A binder for a helical surface must solve two chemical problems at once: covering exposed nonpolar side chains, and accommodating the charged ones around them. The site considered here, on a PRRC2C-like protein from Labrus mixtus, has valines, leucines, a methionine and a tryptophan among acidic and basic residues. The binder is a helical miniprotein of 69 residues.

Target sequence: MLFGGFYYIYRNNQSEIVSCLVSEKTKRRVEKEALLKKDSEKKQAELDVWTPVLSSLKEVKSGLEKQKLEIKSQLETIKKEREKNKEKVKEMEKKISDSRRENATDRAEGYVREKESLLDALGKLEKRNEELDEQKLNTEGLLLKLERVINKMIETLKIKENEMMLIDLQLGQGESEDDIVHLHRE

Starting binder: EKAERMRLFALYAELFVAFLASTDFDDDEFDEEIDDFFEELEDVFRSGDTRAVEDYYERLYERLRRRWR

Predicted starting complex, target first:
Amino acid sequence: MLFGGFYYIYRNNQSEIVSCLVSEKTKRRVEKEALLKKDSEKKQAELDVWTPVLSSLKEVKSGLEKQKLEIKSQLETIKKEREKNKEKVKEMEKKISDSRRENATDRAEGYVREKESLLDALGKLEKRNEELDEQKLNTEGLLLKLERVINKMIETLKIKENEMMLIDLQLGQGESEDDIVHLHRE
Amino acid sequence: EKAERMRLFALYAELFVAFLASTDFDDDEFDEEIDDFFEELEDVFRSGDTRAVEDYYERLYERLRRRWR
């Protein structure tokens, strides 16, 4: 009785000690997995915000590129108008000279007024050209900054995606190590 | 709620554009300022306070309007 009783008690105590050790290992695994899942959920939430923001930034970039092309088109139109008006000024100068040589003072005065109107129009075209050049430089500067932000955001999102993939691998490895099938045997 | 989330994402993009347009950086300062701006927006997102995002956007948008006409 005493010999068998001690053996029986000893076996039960050994079973309780093994159960405590398994419980402690399982507790540490569950804590590790919970921390990994929290981290993965945080990173997924960040991806869900920044991915659509990146798409919107790319759309803004496309719009600014179109604006830059529009400005270039307007500058070309102004260049043609300036050249045309400069030719007309030369024509007025010739007509003024010819009219003065013929002593047609009233006619010469008319051509002087036309020349003055053309020079005023040229001044307005030059001012508009300067405004467009400034707008072009500002648009180009913003495009360069936006390209850097877009590239930086792409790299950041890729790093977060890679970190999530590593977390998922760690979670898969943890399940294999714990031998979940062993825990559900009988 | 889906429409509100899409509006919030559009506000974040506009905040980036307004921030970029409203400040002059040299190359050395640019990365730090962008990192600080990212961190600020993530903090606002974690708070869940969409009104703080809208208030911040309105201030930057007014600066942009003055500079870009």

All structures and all changes in binding described here are computational predictions, unconfirmed by experiment. Each design is made from the best one so far, called the reference, and is compared with it.

In the starting model, the binder's first helix lays Phe9, Ala13, Phe16, Val17 and Leu20 against the target. Its second helix contributes Phe30, Ile34, Phe38, Leu41 and Phe45, while its Asp27, Asp31 and Asp35 pair with the target's Arg148 or Lys152.

The first design combines F16Y and D27P, and is predicted to weaken the interaction. The binder's Phe16 lies among the target's Val53, Leu57, Val149 and Met153, and its Asp27 forms a salt bridge with the target's Arg148. The variant has no reliable bound arrangement. A hydroxyl in nonpolar surroundings could be costly, as could a proline that removes the charge and constrains the backbone, but the two effects cannot be separated. The reference is unchanged.

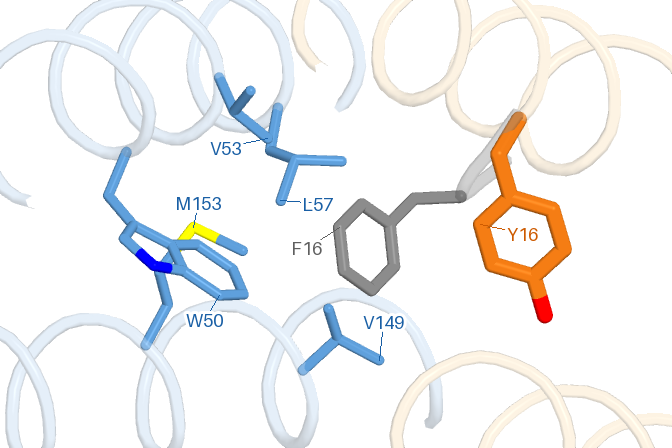
The F16Y site with the target's Val53, Leu57, Val149 and Met153; in the close-ups, the old side chain is gray, the new one orange and target residues blue. These views use one predicted model apiece and draw its polar contacts as dashes; the text counts only contacts that most of the models share.

For F30N, the predicted verdict is an impaired binder. The original ring rests against the target's Lys145, Arg148 and Val149, whereas the asparagine variant cannot be placed with confidence. Lysine and arginine have hydrocarbon stems beneath their charged tips, and a short polar amide probably covers these poorly. Phe30 stays.

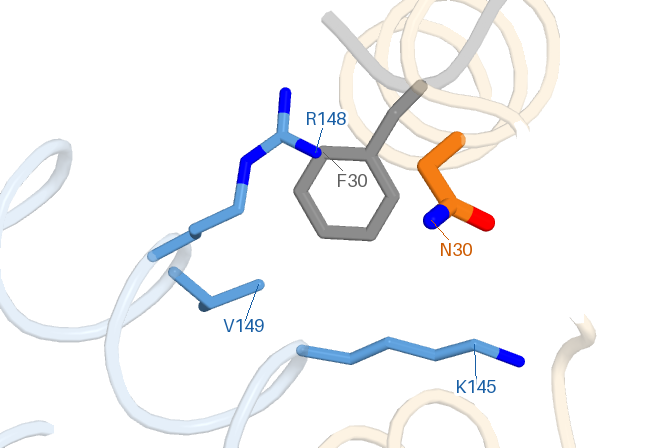
F30N, laid onto the earlier design's pose, with the target's Lys145, Arg148 and Val149.

Together, V17F and D31M lower the predicted affinity. In the reference, the binder's Val17 touches the target's Val60, and its Asp31 pairs with the target's Arg148. The variant finds no convincing position on the target. The ring may be too large, or the lost charge may matter, and neither mutation is kept.

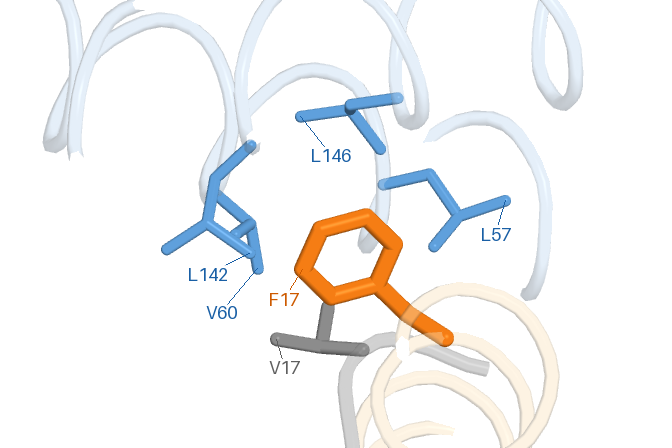
The V17F site with the target's Leu57, Val60, Leu142 and Leu146.

The W68H variant is expected to engage the target about as strongly as the reference does. This position, in the binder's third helix, makes no lasting contact with the target as either tryptophan or histidine, which plausibly explains the indifference. Trp68 is retained.

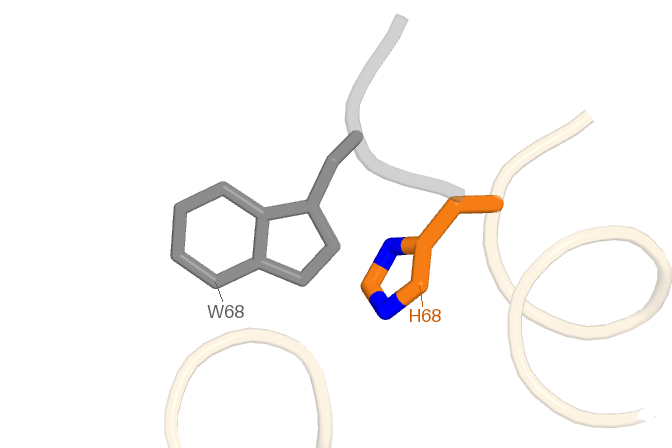
W68H, with the old binder laid onto the new pose and no target residue close enough to draw.

The pair A13W and F30Q is predicted to weaken the interaction. The binder's Ala13 meets the target's Leu57 with only a methyl group, so an indole may find too little room. Glutamine, like asparagine before it, replaces the ring at binder position 30 with a polar amide. Either could explain why no dependable complex emerges, and both are discarded.

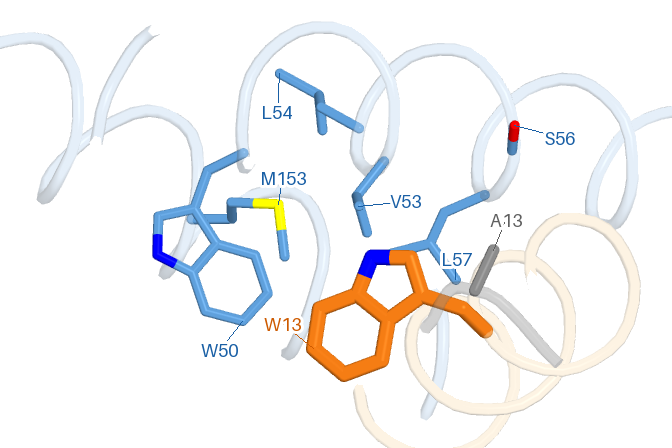
A13W, laid onto the earlier design's pose, with target residues including Val53, Ser56, Leu57 and Met153.

F9N gives an equivalent binder, by the computed verdict. Phe9 covers the target's Val49 and Pro52, while asparagine touches the target's Val53 instead. Elsewhere, the binder's Arg46 gains a salt bridge with the target's Glu46, which may offset the loss of the ring. Position 9 appears more tolerant of an amide than position 30, but the reference stands.

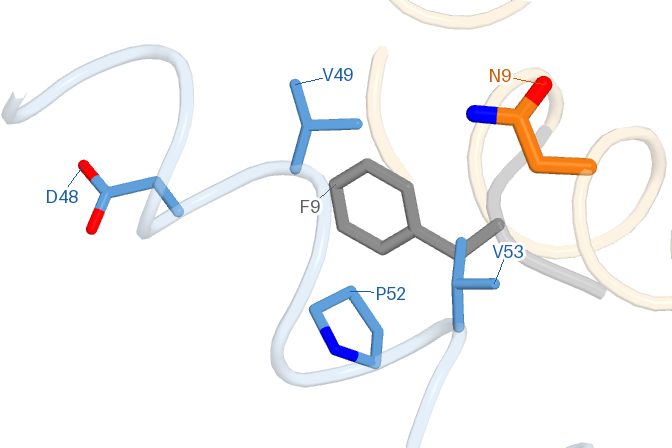
F9N with the target's Asp48, Val49, Pro52 and Val53.

E42R reduces the predicted affinity. The binder's Glu42 lies against the target's Trp50 and near the like charge of the target's Glu46, so reversing its charge might seem helpful. Yet the arginine variant has no well-defined binding mode. The target's Lys160 is also nearby and may repel arginine, a reminder to consider every neighboring charge. Glu42 remains.

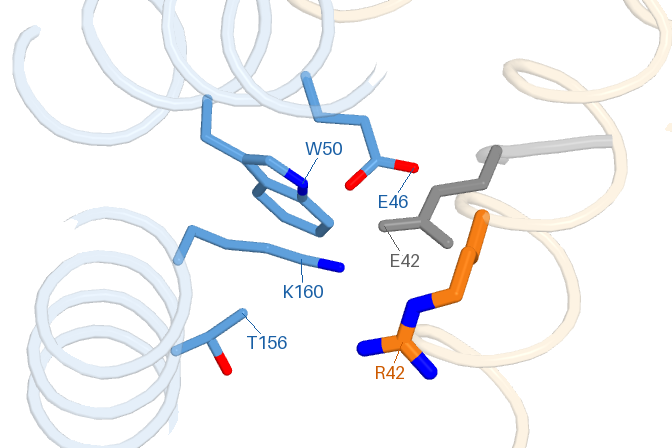
E42R with the target's Glu46, Trp50, Thr156 and Lys160.

The F30L variant is predicted to engage the target more strongly than the reference does. Leucine keeps contact with the target's Lys145 and Arg148 but gives up its Val149. Meanwhile, the binder's Ala10 gains a backbone hydrogen bond to the target's Ser56, and the binder's Asp31 gains a salt bridge with the target's Lys152. Unlike asparagine, leucine preserves a nonpolar surface, and its smaller size may let the helices settle more closely. This design becomes the reference.

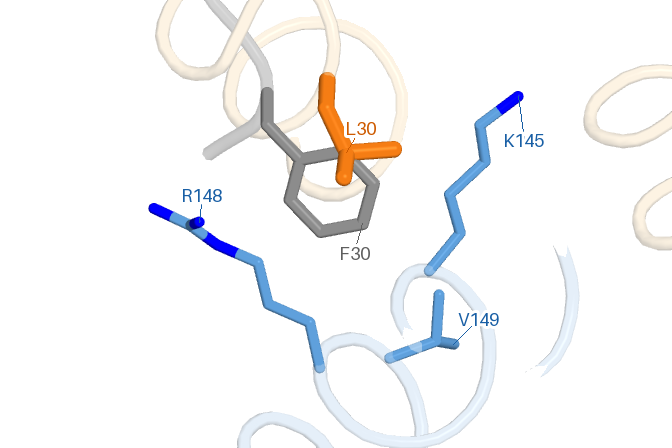
F30L with the target's Lys145, Arg148 and Val149.

Combining A21L with R46L weakens the modelled interaction. Leu21 adds the target's Lys145 to the Leu142 contact that alanine makes, and Leu46 reaches the target's Ala45 and Glu46, where arginine had no steady partner. The binder's Val17 also picks up the target's Leu57. However, the binder's Ala13 loses that same leucine, its Phe16 leaves the target's Val149, and the hydrogen bond from its Ala10 disappears. Added bulk at the edges seems to disturb the center, and the pair is dropped.

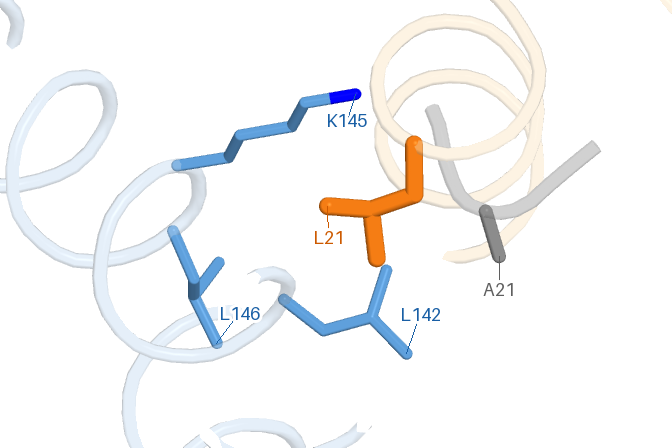
A21L with the target's Leu142, Lys145 and Leu146.

For V17E, the predicted verdict is a severely impaired binder. Val17 in the reference sits against the target's Val60 and Leu142, and with glutamate no credible complex forms in the model. The likely cause is the cost of stripping water from a carboxylate among nonpolar side chains. Valine stays.

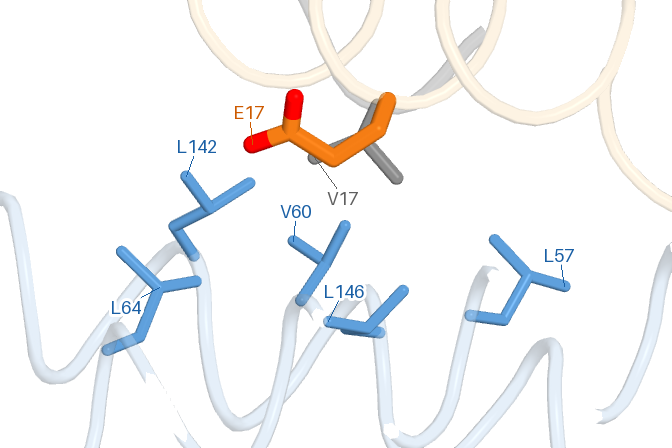
V17E with the target's Leu57, Val60, Leu64, Leu142 and Leu146.

V17I with I34K sharply lowers the predicted affinity. Isoleucine adds a carbon where valine meets the target's Val60 and Leu142. Lysine replaces a side chain that lies against the target's Arg148, Val149 and Lys152, putting a positive charge among positive neighbors. The variant cannot be positioned reliably. Repulsion is a reasonable suspicion, though crowding at binder position 17 is not excluded, and neither mutation is adopted.

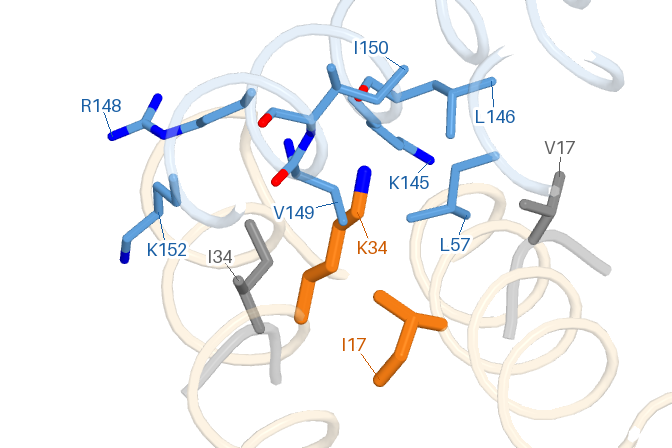
V17I and I34K, laid onto the earlier design's pose, with target residues including Leu57, Leu146, Arg148, Val149 and Lys152.

The variant carrying F9Y and E42D is expected to bind more strongly than the reference. Here Phe9 touches only the target's Val49, whereas tyrosine extends across its Pro52 and Val53 as well. Asp42 preserves the contact with the target's Trp50 and the salt bridge to its Lys160 that glutamate makes in this reference, and adds a hydrogen bond to the tryptophan. These gains apparently outweigh the nearness of the target's Glu46 and the loss of the hydrogen bond from the binder's Ala10. The credit cannot be divided, and both mutations enter the reference.

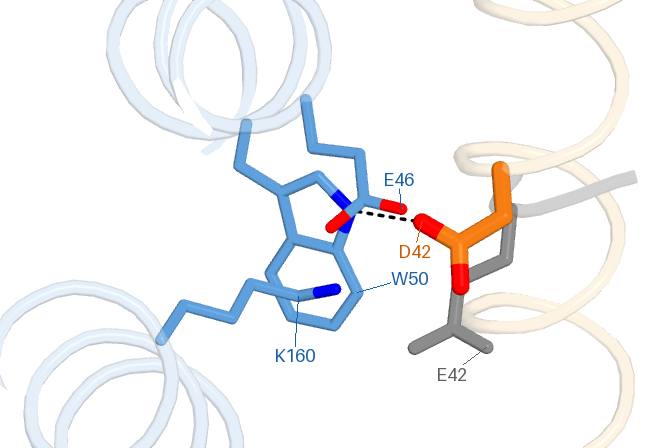
E42D with the target's Glu46, Trp50 and Lys160.

S22E and D36L together strengthen the predicted interaction. Neither binder position touches the target consistently, before or after, so contacts do not explain the result. Glutamate and leucine generally favor helices more than serine and aspartate do, but a steadier fold is only a conjecture. Both are carried forward.

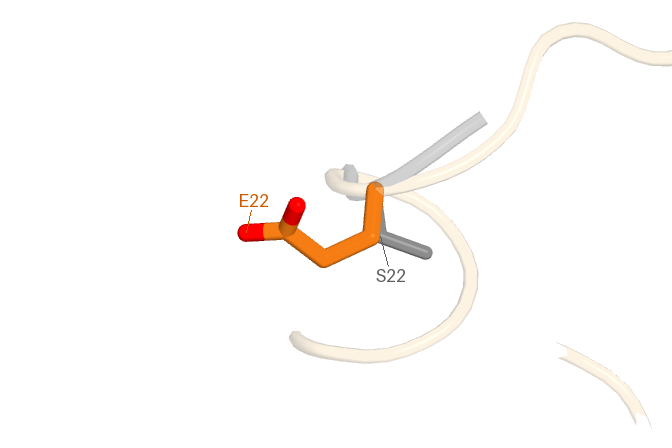
S22E, with no target residue close enough to draw.

For V17I with D31W, the computed verdict is a greatly impaired binder, with no trustworthy placement on the target. Tryptophan removes the salt bridges from the binder's Asp31 to the target's Arg148 and Lys152, and isoleucine again enlarges the side chain facing the target's Val60 and Leu142. Since isoleucine is never tested alone, its share of the loss is unknown. The reference holds.

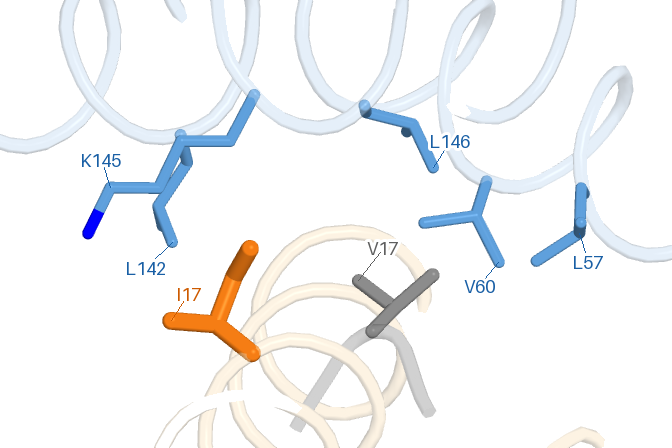
V17I with the target's Leu57, Val60, Leu142, Lys145 and Leu146.

L30E and D42L together cause a large fall in predicted affinity, and the bound arrangement becomes uncertain. Glutamate might be expected to suit the target's Lys145 and Arg148, but it sacrifices the nonpolar surface that Leu30 offers them. Leucine at binder position 42 can provide neither the hydrogen bond to the target's Trp50 nor the salt bridge to its Lys160. Either loss could be responsible, and both mutations are set aside.

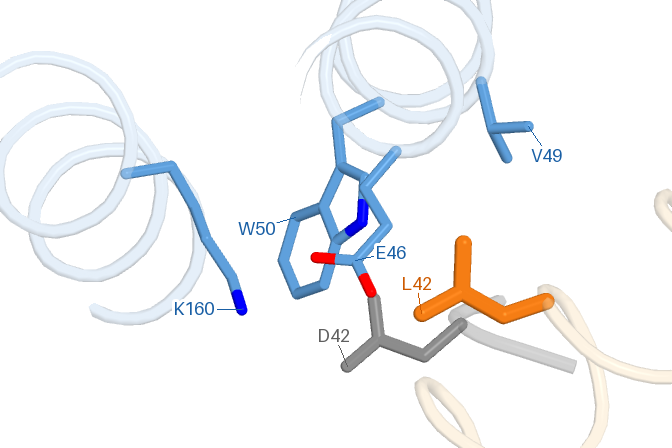
D42L with the target's Glu46, Val49, Trp50 and Lys160.

The F45A variant is predicted to engage the target more strongly than the reference does. The binder's Phe45 touches only the target's Ala45, whereas alanine reaches the target's Glu46 and Val49 too. That a smaller side chain finds more neighbors suggests that the ring holds the helices apart. The mutation joins the reference.

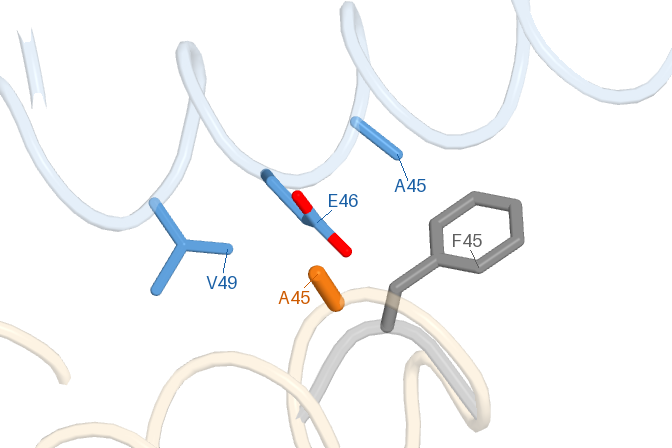
F45A with the target's Ala45, Glu46 and Val49.

The best design overall carries F9Y, S22E, F30L, D36L, E42D and F45A. It is predicted to bind far better than the starting design, with a confidently modelled interface.

Final binder: EKAERMRLYALYAELFVAFLAETDFDDDELDEEIDLFFEELDDVARSGDTRAVEDYYERLYERLRRRWR

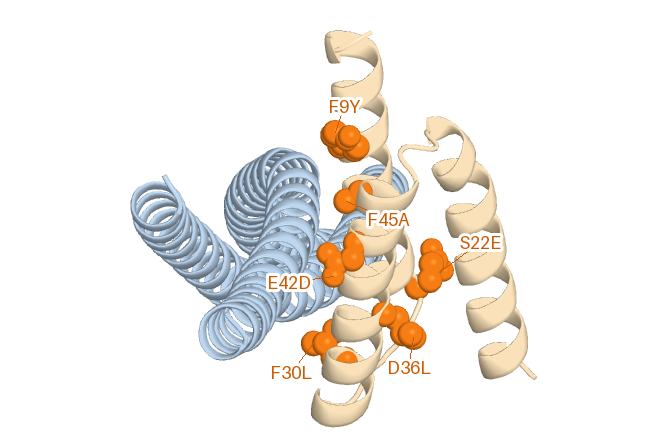
The whole final complex, with the target pale blue, the binder pale orange and the side chains that differ from the start as orange spheres.

For this target, the predictions favor a nonpolar center of carefully limited bulk. On the binder's first helix, Tyr9 covers the target's Val49, Pro52 and Val53, although this position also tolerates asparagine. The binder's Ala13, Phe16, Val17 and Ala21 meet the target's Leu57, Val149, Val60 and Leu142, respectively, and the backbone at binder positions 20 and 23 hydrogen-bonds to the target's Lys145. On the second helix, the binder's Leu30 and Ile34 lie against the target's basic patch, its Phe38 and Leu41 cover the target's Trp50, and a small residue at its position 45 suits a close approach.

Acidic side chains are favored at binder position 31, facing the target's Arg148 and Lys152, and at binder position 42, beside the target's Trp50 and Lys160. The clearest things to avoid in the binder are a carboxylate at 17, a short polar amide at 30 and arginine at 42. Extra bulk at 13, 17 or 21 and a positive charge at 34 also look unfavorable, though that evidence comes only from paired mutations.